A phenylalanine on one of the target's strands lies at the heart of this site, meeting aromatic side chains from the binder, with basic residues and a cysteine-bearing loop nearby. The target is a DUF2480 family protein from a Bacteroidota bacterium, possibly a single domain of it, and the binder is a helical miniprotein of 90 residues. All structures and outcomes here are computed, not measured.

Target: MTVAQKVVGSNPTTRPVEAPLNKVEAAGLLTIDLEKLLPLPPLQAFDIAVFLEEGLLLREKPFRQALEKHDWKAYTGCAVAIYTSTDAIIPPWAYLLIGKYLTPYAAYYAVCRPEELPDRYRLDHMEKLDWAAYTHKRLLLRGCASVSPAVLTEFFRRAMPYAQLIFYGEACSSVPLYKKGKL

Starting binder: GMSEEEKEKRMEKLKSILFQQFLQILQYLNEKQGDELMDVYFDMMQTITLDQAEKAVELFGKFLPLIQKEGKATDKEFNAFIKGIEKIMQ

A model of the two together, with the target as the first chain:
């Protein structure tokens, strides 16, 4: 082992990128990366239209039989968007039956278009965060192209009653947003 | 002189430098010092002008090597740094 290299070089302040969090948290700034705090599971879609006769008609018995044969285990650990790609009117019980089959396997499911699923997942899981843990914390909320304004805003709304101070940052800039005790 | 577009680009660059300096400085501060700097930095960035940003980058740039060399900021050094910020922002 090269003892001198560990002793001489290790400038604690340059061990930075991996988790500036360790040293920055000691100074009291908590970096919030919503992609990492609310990671998306694998995303899948369930298109009810595949089960419609002639693209228009859902018949109960054939529908039930097709669902019984469907490979539901393929959704294990996934978030699933339940939707229809056609204009057919889907009876509510059909959505509920699909939910029954997904529940043992899917990590999450919602009736929404596939492109809406990331936001639905994150917004629903936002409530489960330990918000009280942010009490008196100073936050750097980092923006990211993959995280929508809706998700960012909801985090901010829920954090504000607890946090002492919130910055917003993208890349190398910061914007002061809120400091407790100031209007 | 500078055009308004040039001033805006310069301000963006200076704010980027200041933010990096701020993060680096925080790594050498104890919790009390860090709390104070974050509070002061928050207020500074709300109202900072281009001239103030130029001066702030210079101030942060002189402070950072000092505390890097020592591995920490003494209270005297830190308090002088904060007073320097306050003077710039007057």
């Amino acid at each position: 082992m090269t003892v001198a290299q560990k002793v001489v070089g290790s400038n604690p302040t340059t061990r930075p990128v991996e988790a500036p969090l360790n040293k920055v948290e000691a100074a009291g700034l908590l970096t919030i990366d919503l992609e990492k705090l609310l990671p998306l599971p694998p995303l899948q879609a369930f298109d009810i239209a595949v089960f419609l006769e002639e693209g228009l008609l859902l018949r109960e018995k054939p529908f039930r039989q097709a669902l019984e044969k469907h490979d539901w285990k393929a959704y294990t650990g996934c978030a699933v968007a339940i939707y229809t790609s056609t204009d057919a009117i889907i009876p509510p019980w059909a959505y509920l039956l699909i939910g029954k089959y997904l529940t043992p396997y899917a990590a999450y499911y919602a009736v929404c278009r596939p492109e809406e699923l990331p936001d639905r997942y994150r917004l629903d899981h936002m409530e489960k965060l330990d918000w009280a843990a942010y009490t008196h914390k100073r936050l750097l909320l980092r923006g990211c192209a993959s995280v929508s304004p809706a998700v960012l805003t909801e985090f901010f709304r829920r954090a504000m009653p607890y946090a002492q101070l919130i910055f917003y940052g993208e890349a190398c800039s910061s914007v002061p947003l809120y400091k407790k005790g100031k209007l | 002189g500078m055009s308004e577009e040039e001033k805006e680009k310069r301000m963006e660059k200076l704010k980027s430098i200041l933010f990096q300096q701020f993060l680096q400085i925080l790594q050498y501060l104890n919790e009390k010092q860090g709390d104070e700097l974050m509070d002061v930095y928050f207020d500074m960035m709300q109202t900072i002008t281009l001239d103030q940003a130029e001066k702030a980058v210079e101030l942060f740039g002189k402070f950072l090597p000092l505390i890097q060399k020592e591995g920490k900021a003494t209270d005297k050094e830190f308090n002088a740094f904060i007073k320097g910020i306050e003077k710039i922002m007057q």

Each mutant carries one swap in the binder and is compared with the running best, initially the starting design.

## Mutant 1: Y41W

Y41, on the binder's second helix, rests against the target's F167 and hydrogen-bonds to S174. Against the target, Y41W makes for a worse predicted binder. The mutant cannot be placed reliably, but tryptophan is bulkier and lacks the hydroxyl, so it may fit this spot poorly.

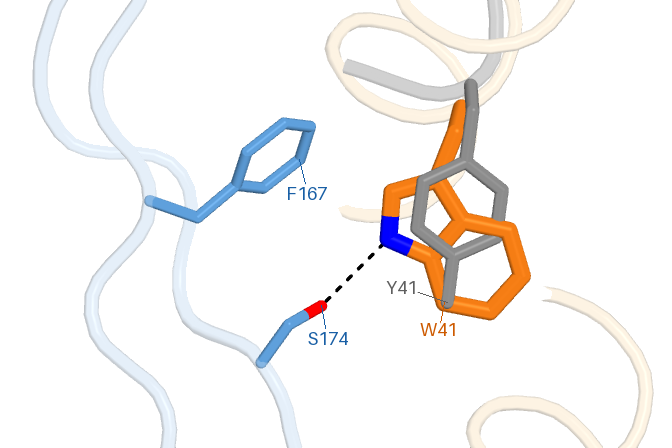
Y41W beside F167 and S174, with the old side chain gray, the new one orange and target residues blue. Each close-up shows one of several predicted models, with close polar atoms joined by dashes; the description keeps to bonds found in a majority of the models.

## Mutant 2: F42I

The neighboring F42 lies across the target's L165, F167 and the stretch from P176 to K179. With F42I, the modelled complex seems more loosely bound. Its arrangement is uncertain; a short, branched side chain probably cannot cover this surface as a flat ring does.

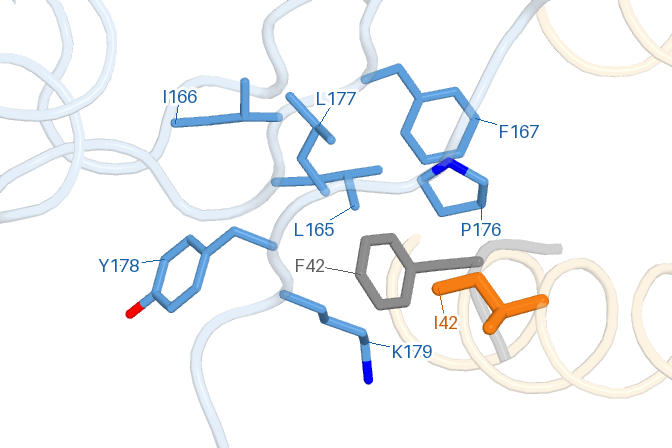
F42I with the target's L165, F167 and P176 to K179.

## Mutant 3: D39W

D39, also on the second helix, forms a salt bridge with the target's K179. Predicted binding after D39W is weaker. No dependable binding mode emerges, though replacing a carboxylate with a large neutral ring necessarily forfeits the charge pairing.

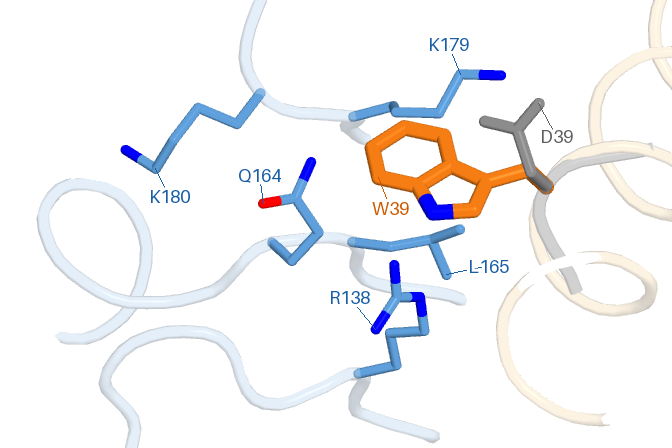
D39W, laid onto the earlier pose, near the target's R138 and K179.

## Mutant 4: Q20M

Q20, on the first helix, only grazes the target's A171 and C172. Q20M brings no predicted change from the running best. The mutant's placement is doubtful, so it says little about what methionine does here, and the starting design stays.

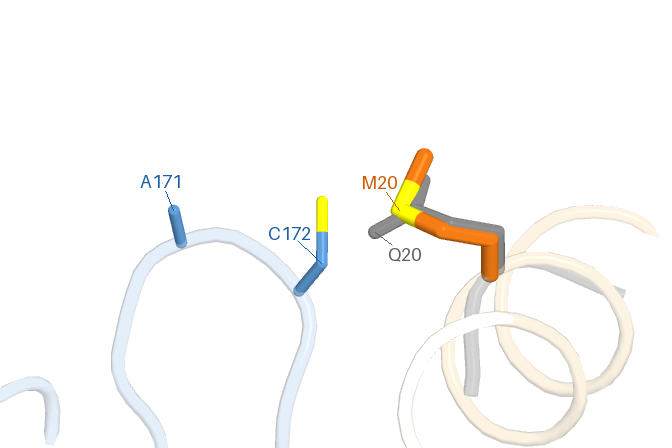
Q20M beside the target's A171 and C172.

## Mutant 5: D35E

D35, on the second helix, lies against the target's R138 and forms a salt bridge with it. Carrying D35E, the binder is predicted to bind more strongly and becomes the running best. Glutamate keeps the bridge, the binder shifts, and its D39 now pairs with R138 too. The extra methylene may let the helix settle more favorably against the arginine.

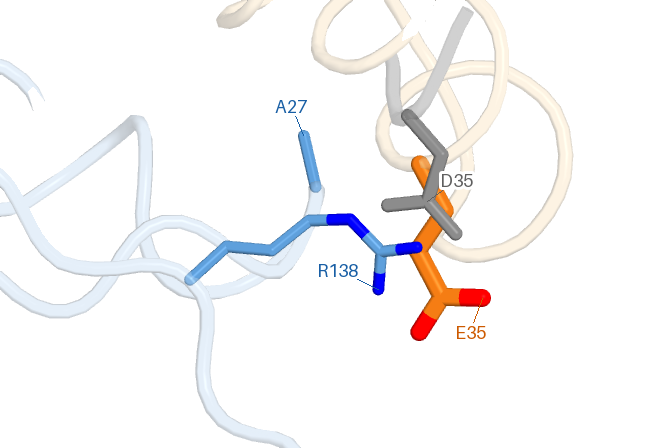
D35E with the target's A27 and R138.

## Mutant 6: Q24E

Q24, on the first helix, has no lasting contact with the target. Q24E leaves the binder's predicted strength about unchanged and is not kept. Glutamate finds no partner either, which probably explains why the added charge matters little.

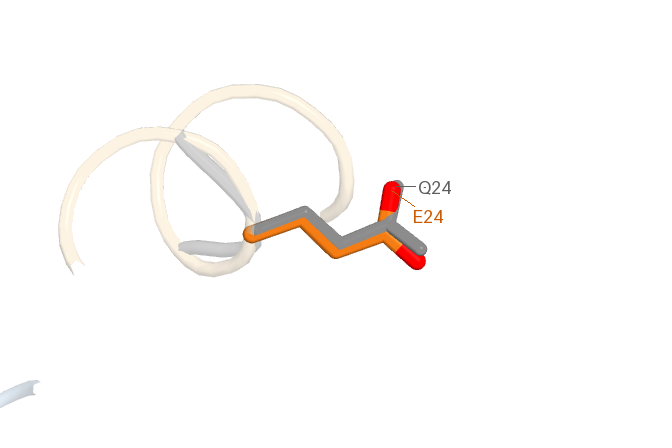
Q24E, with the old binder laid onto the new pose and no target residue close enough to draw.

## Mutant 7: Q20H

In the running best, Q20 makes no consistent target contact. With Q20H, the modelled complex seems about as tightly bound, and glutamine stays. Histidine merely brushes the target's A171. Together with the methionine mutant, this suggests a peripheral position.

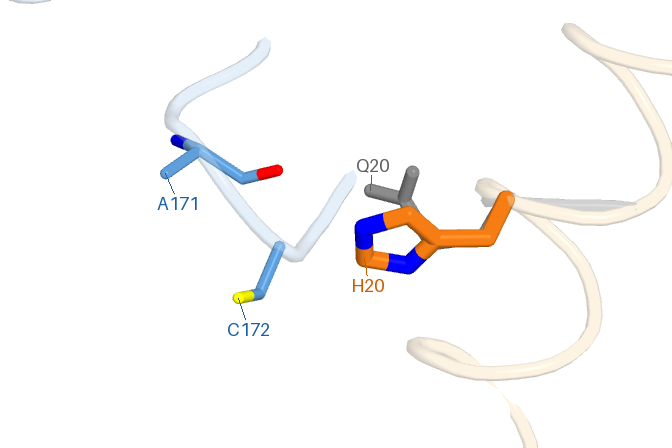
Q20H near the target's A171 and C172, with the old binder laid onto the new pose.

## Mutant 8: L23R

L23, on the first helix, lightly contacts the target's hydrophobic V24, L29 and L140. Computed binding after L23R is weaker. The arginine comes close to the target's R142, and repulsion between them likely outweighs a contact gained between the binder's F19 and the target's C172.

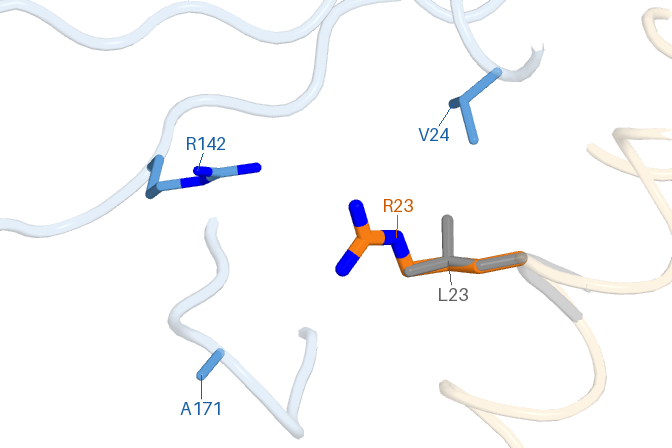
L23R near the target's V24, R142 and A171, with the old binder laid onto the new pose.

## Mutant 9: F42H

In the running best, F42 sits against the target's L165 and F167. F42H is a large predicted regression. The complex cannot be modelled with confidence, but histidine is probably too small and polar for this patch. Since isoleucine also falls short, the position seems to need both breadth and hydrophobicity.

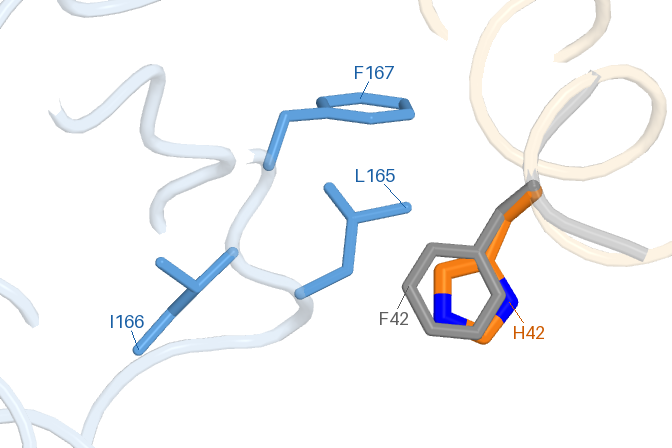
F42H, laid onto the earlier pose, with the target's L165, I166 and F167.

## Mutant 10: M38I

M38, on the second helix, contacts the target's G28, L29, R138 and F167. Carrying M38I, the binder is expected to bind more strongly and becomes the running best. Isoleucine keeps these partners and adds L165, while the binder's F22 meets L29. A compact, branched side chain may fill this space more snugly than flexible methionine.

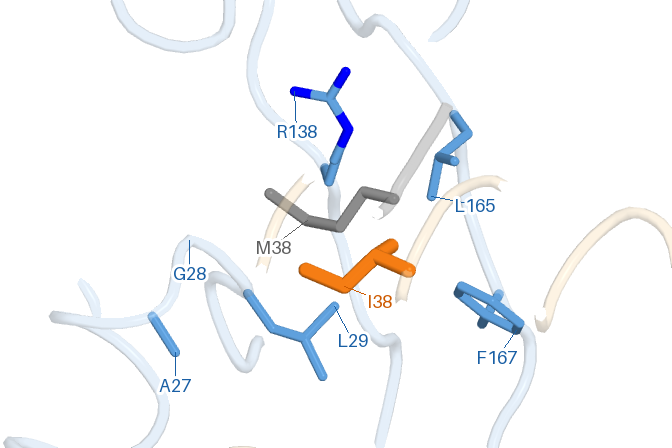
M38I among the target's G28, L29, R138, L165 and F167.

## Mutant 11: A53L

A53, on the third helix, makes no sustained contact with the target. A53L yields an essentially unchanged binder in the prediction and is set aside. Leucine also stays off the interface. The binder's S16 and F19 gain contact with the target's C172, without evident benefit.

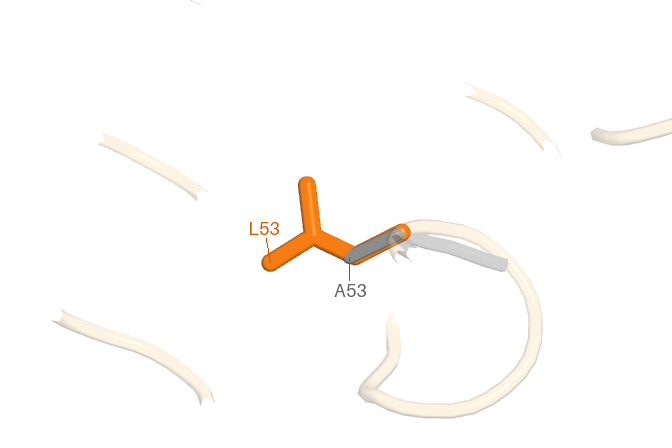
A53L, with the old binder laid onto the new pose and no target residue close enough to draw.

## Mutant 12: F19W

F19, on the first helix, rests on the target's L140. With F19W, the modelled complex seems more tightly bound, and this mutant becomes the running best. Tryptophan retains L140 and extends to C172, S173 and S174, although the binder's F22 loses L29. The larger ring probably covers the surface between strand and loop more fully.

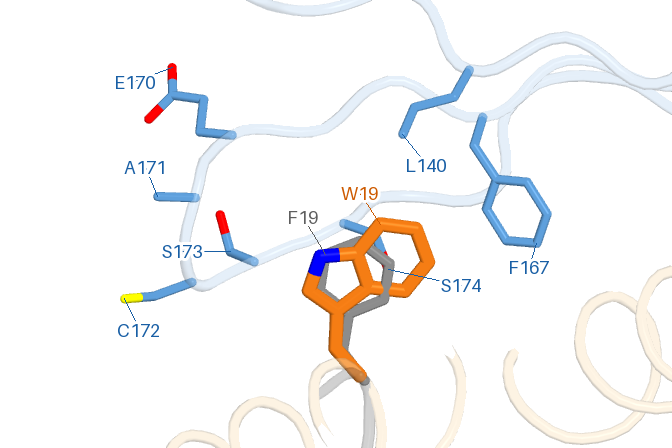
F19W with the target's L140, F167 and E170 to S174, the old binder laid onto the new pose.

## Mutant 13: I38Y

I38 nestles among the target's G28, L29, R138 and L165. Predicted binding after I38Y is weaker. Tyrosine hydrogen-bonds to the backbone of A27 and reaches F167, but leaves G28, and the binder shifts. The binder's W19 trades C172 for L29 and F167, and its L23 gains A27, while L26 loses L29 and Q27 loses K23. The ring is probably too bulky to preserve the earlier fit.

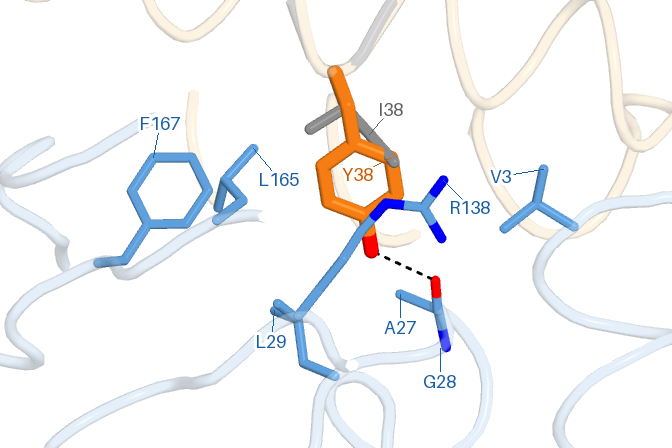
I38Y near the target's A27 to L29, R138, L165 and F167, with the old binder laid onto the new pose.

## Mutant 14: Q46E

Q46, on the second helix, leans on the target's P176. Q46E gives no appreciable predicted change from the running best and is not adopted. Glutamate keeps P176 and adds a salt bridge to K182. Pairing with a flexible loop lysine may barely repay the cost of shedding water.

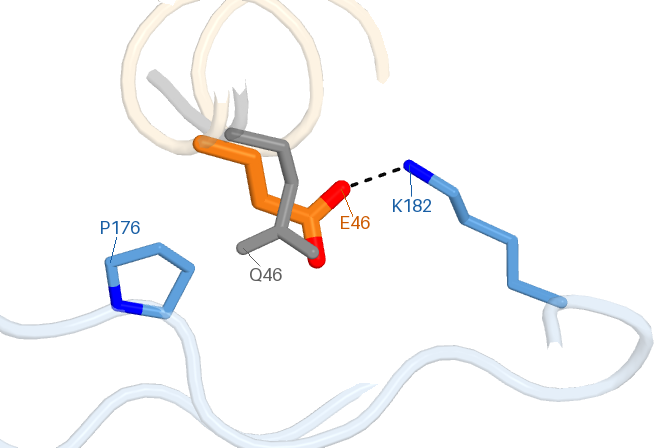
Q46E with the target's P176 and K182.

## Mutant 15: E35D

E35 lies against the target's R138 in a salt bridge, and E35D restores the starting residue. Carrying it, the binder is predicted to bind far more weakly. Aspartate makes the same contact and bridge, so the contacts do not explain the drop. The result agrees with D35E, however, suggesting that length matters as well as charge.

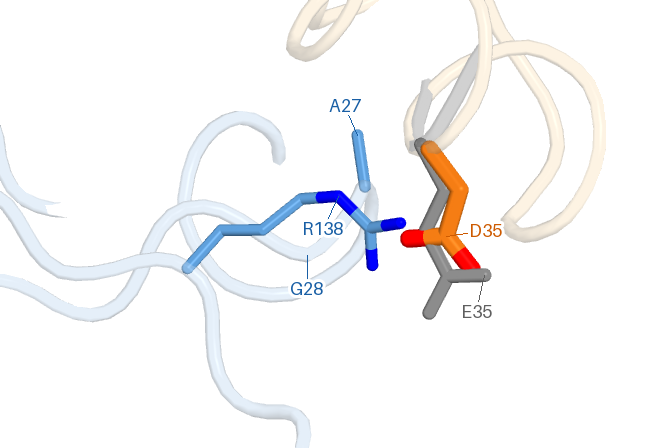
E35D with the target's A27, G28 and R138.

## Mutant 16: Q27E

Q27, on the first helix, touches the target's K23. Against the target, Q27E makes for a binder of much the same predicted strength, and glutamine stays. Glutamate keeps the contact but forms no salt bridge, so its charge appears to go unused.

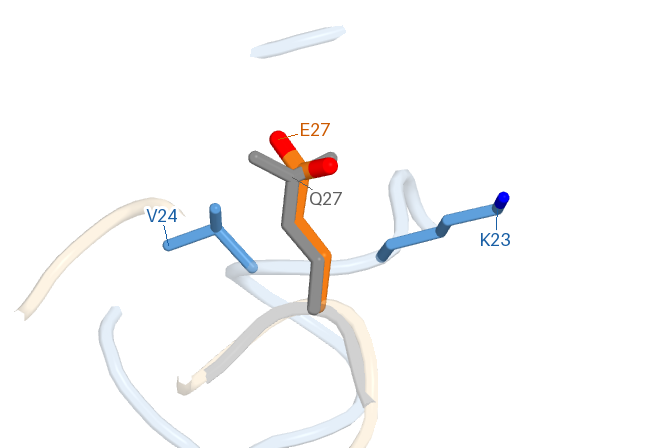
Q27E beside the target's K23 and V24.

## The resulting design

The best design overall combines D35E, M38I and F19W. It is predicted to bind far better than the starting design, with a confidently modelled interface.

Final binder: GMSEEEKEKRMEKLKSILWQQFLQILQYLNEKQGEELIDVYFDMMQTITLDQAEKAVELFGKFLPLIQKEGKATDKEFNAFIKGIEKIMQ

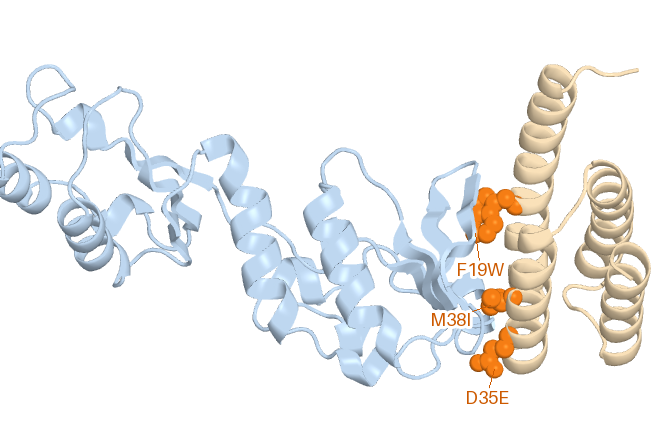
The final complex, with the target pale blue, the binder pale orange and side chains that differ from the start as orange spheres.

## What the target wants

The predictions favor a hydrophobic center flanked by acidic side chains. On the binder's second helix, they prefer phenylalanine at 42 over the target's L165, F167 and P176, tyrosine at 41 against F167, and compact isoleucine at 38 between L29 and L165. Position 35 is best served by glutamate, which pairs with R138 alongside D39, while the untested D43 pairs with K179 and K182. On the first helix, tryptophan at 19 spans the target's L140 and C172 to S174.

The predictions disfavor larger rings at binder positions 38 and 41, isoleucine or histidine at 42, aspartate at 35, tryptophan in place of the acid at 39, and a positive charge at 23 near the target's R142. The swaps tried at 20, 24, 27, 46 and 53 make little difference. An added hydrogen bond or salt bridge does not by itself improve predicted binding; the gains here come from adjusting the size and shape of side chains already at the interface.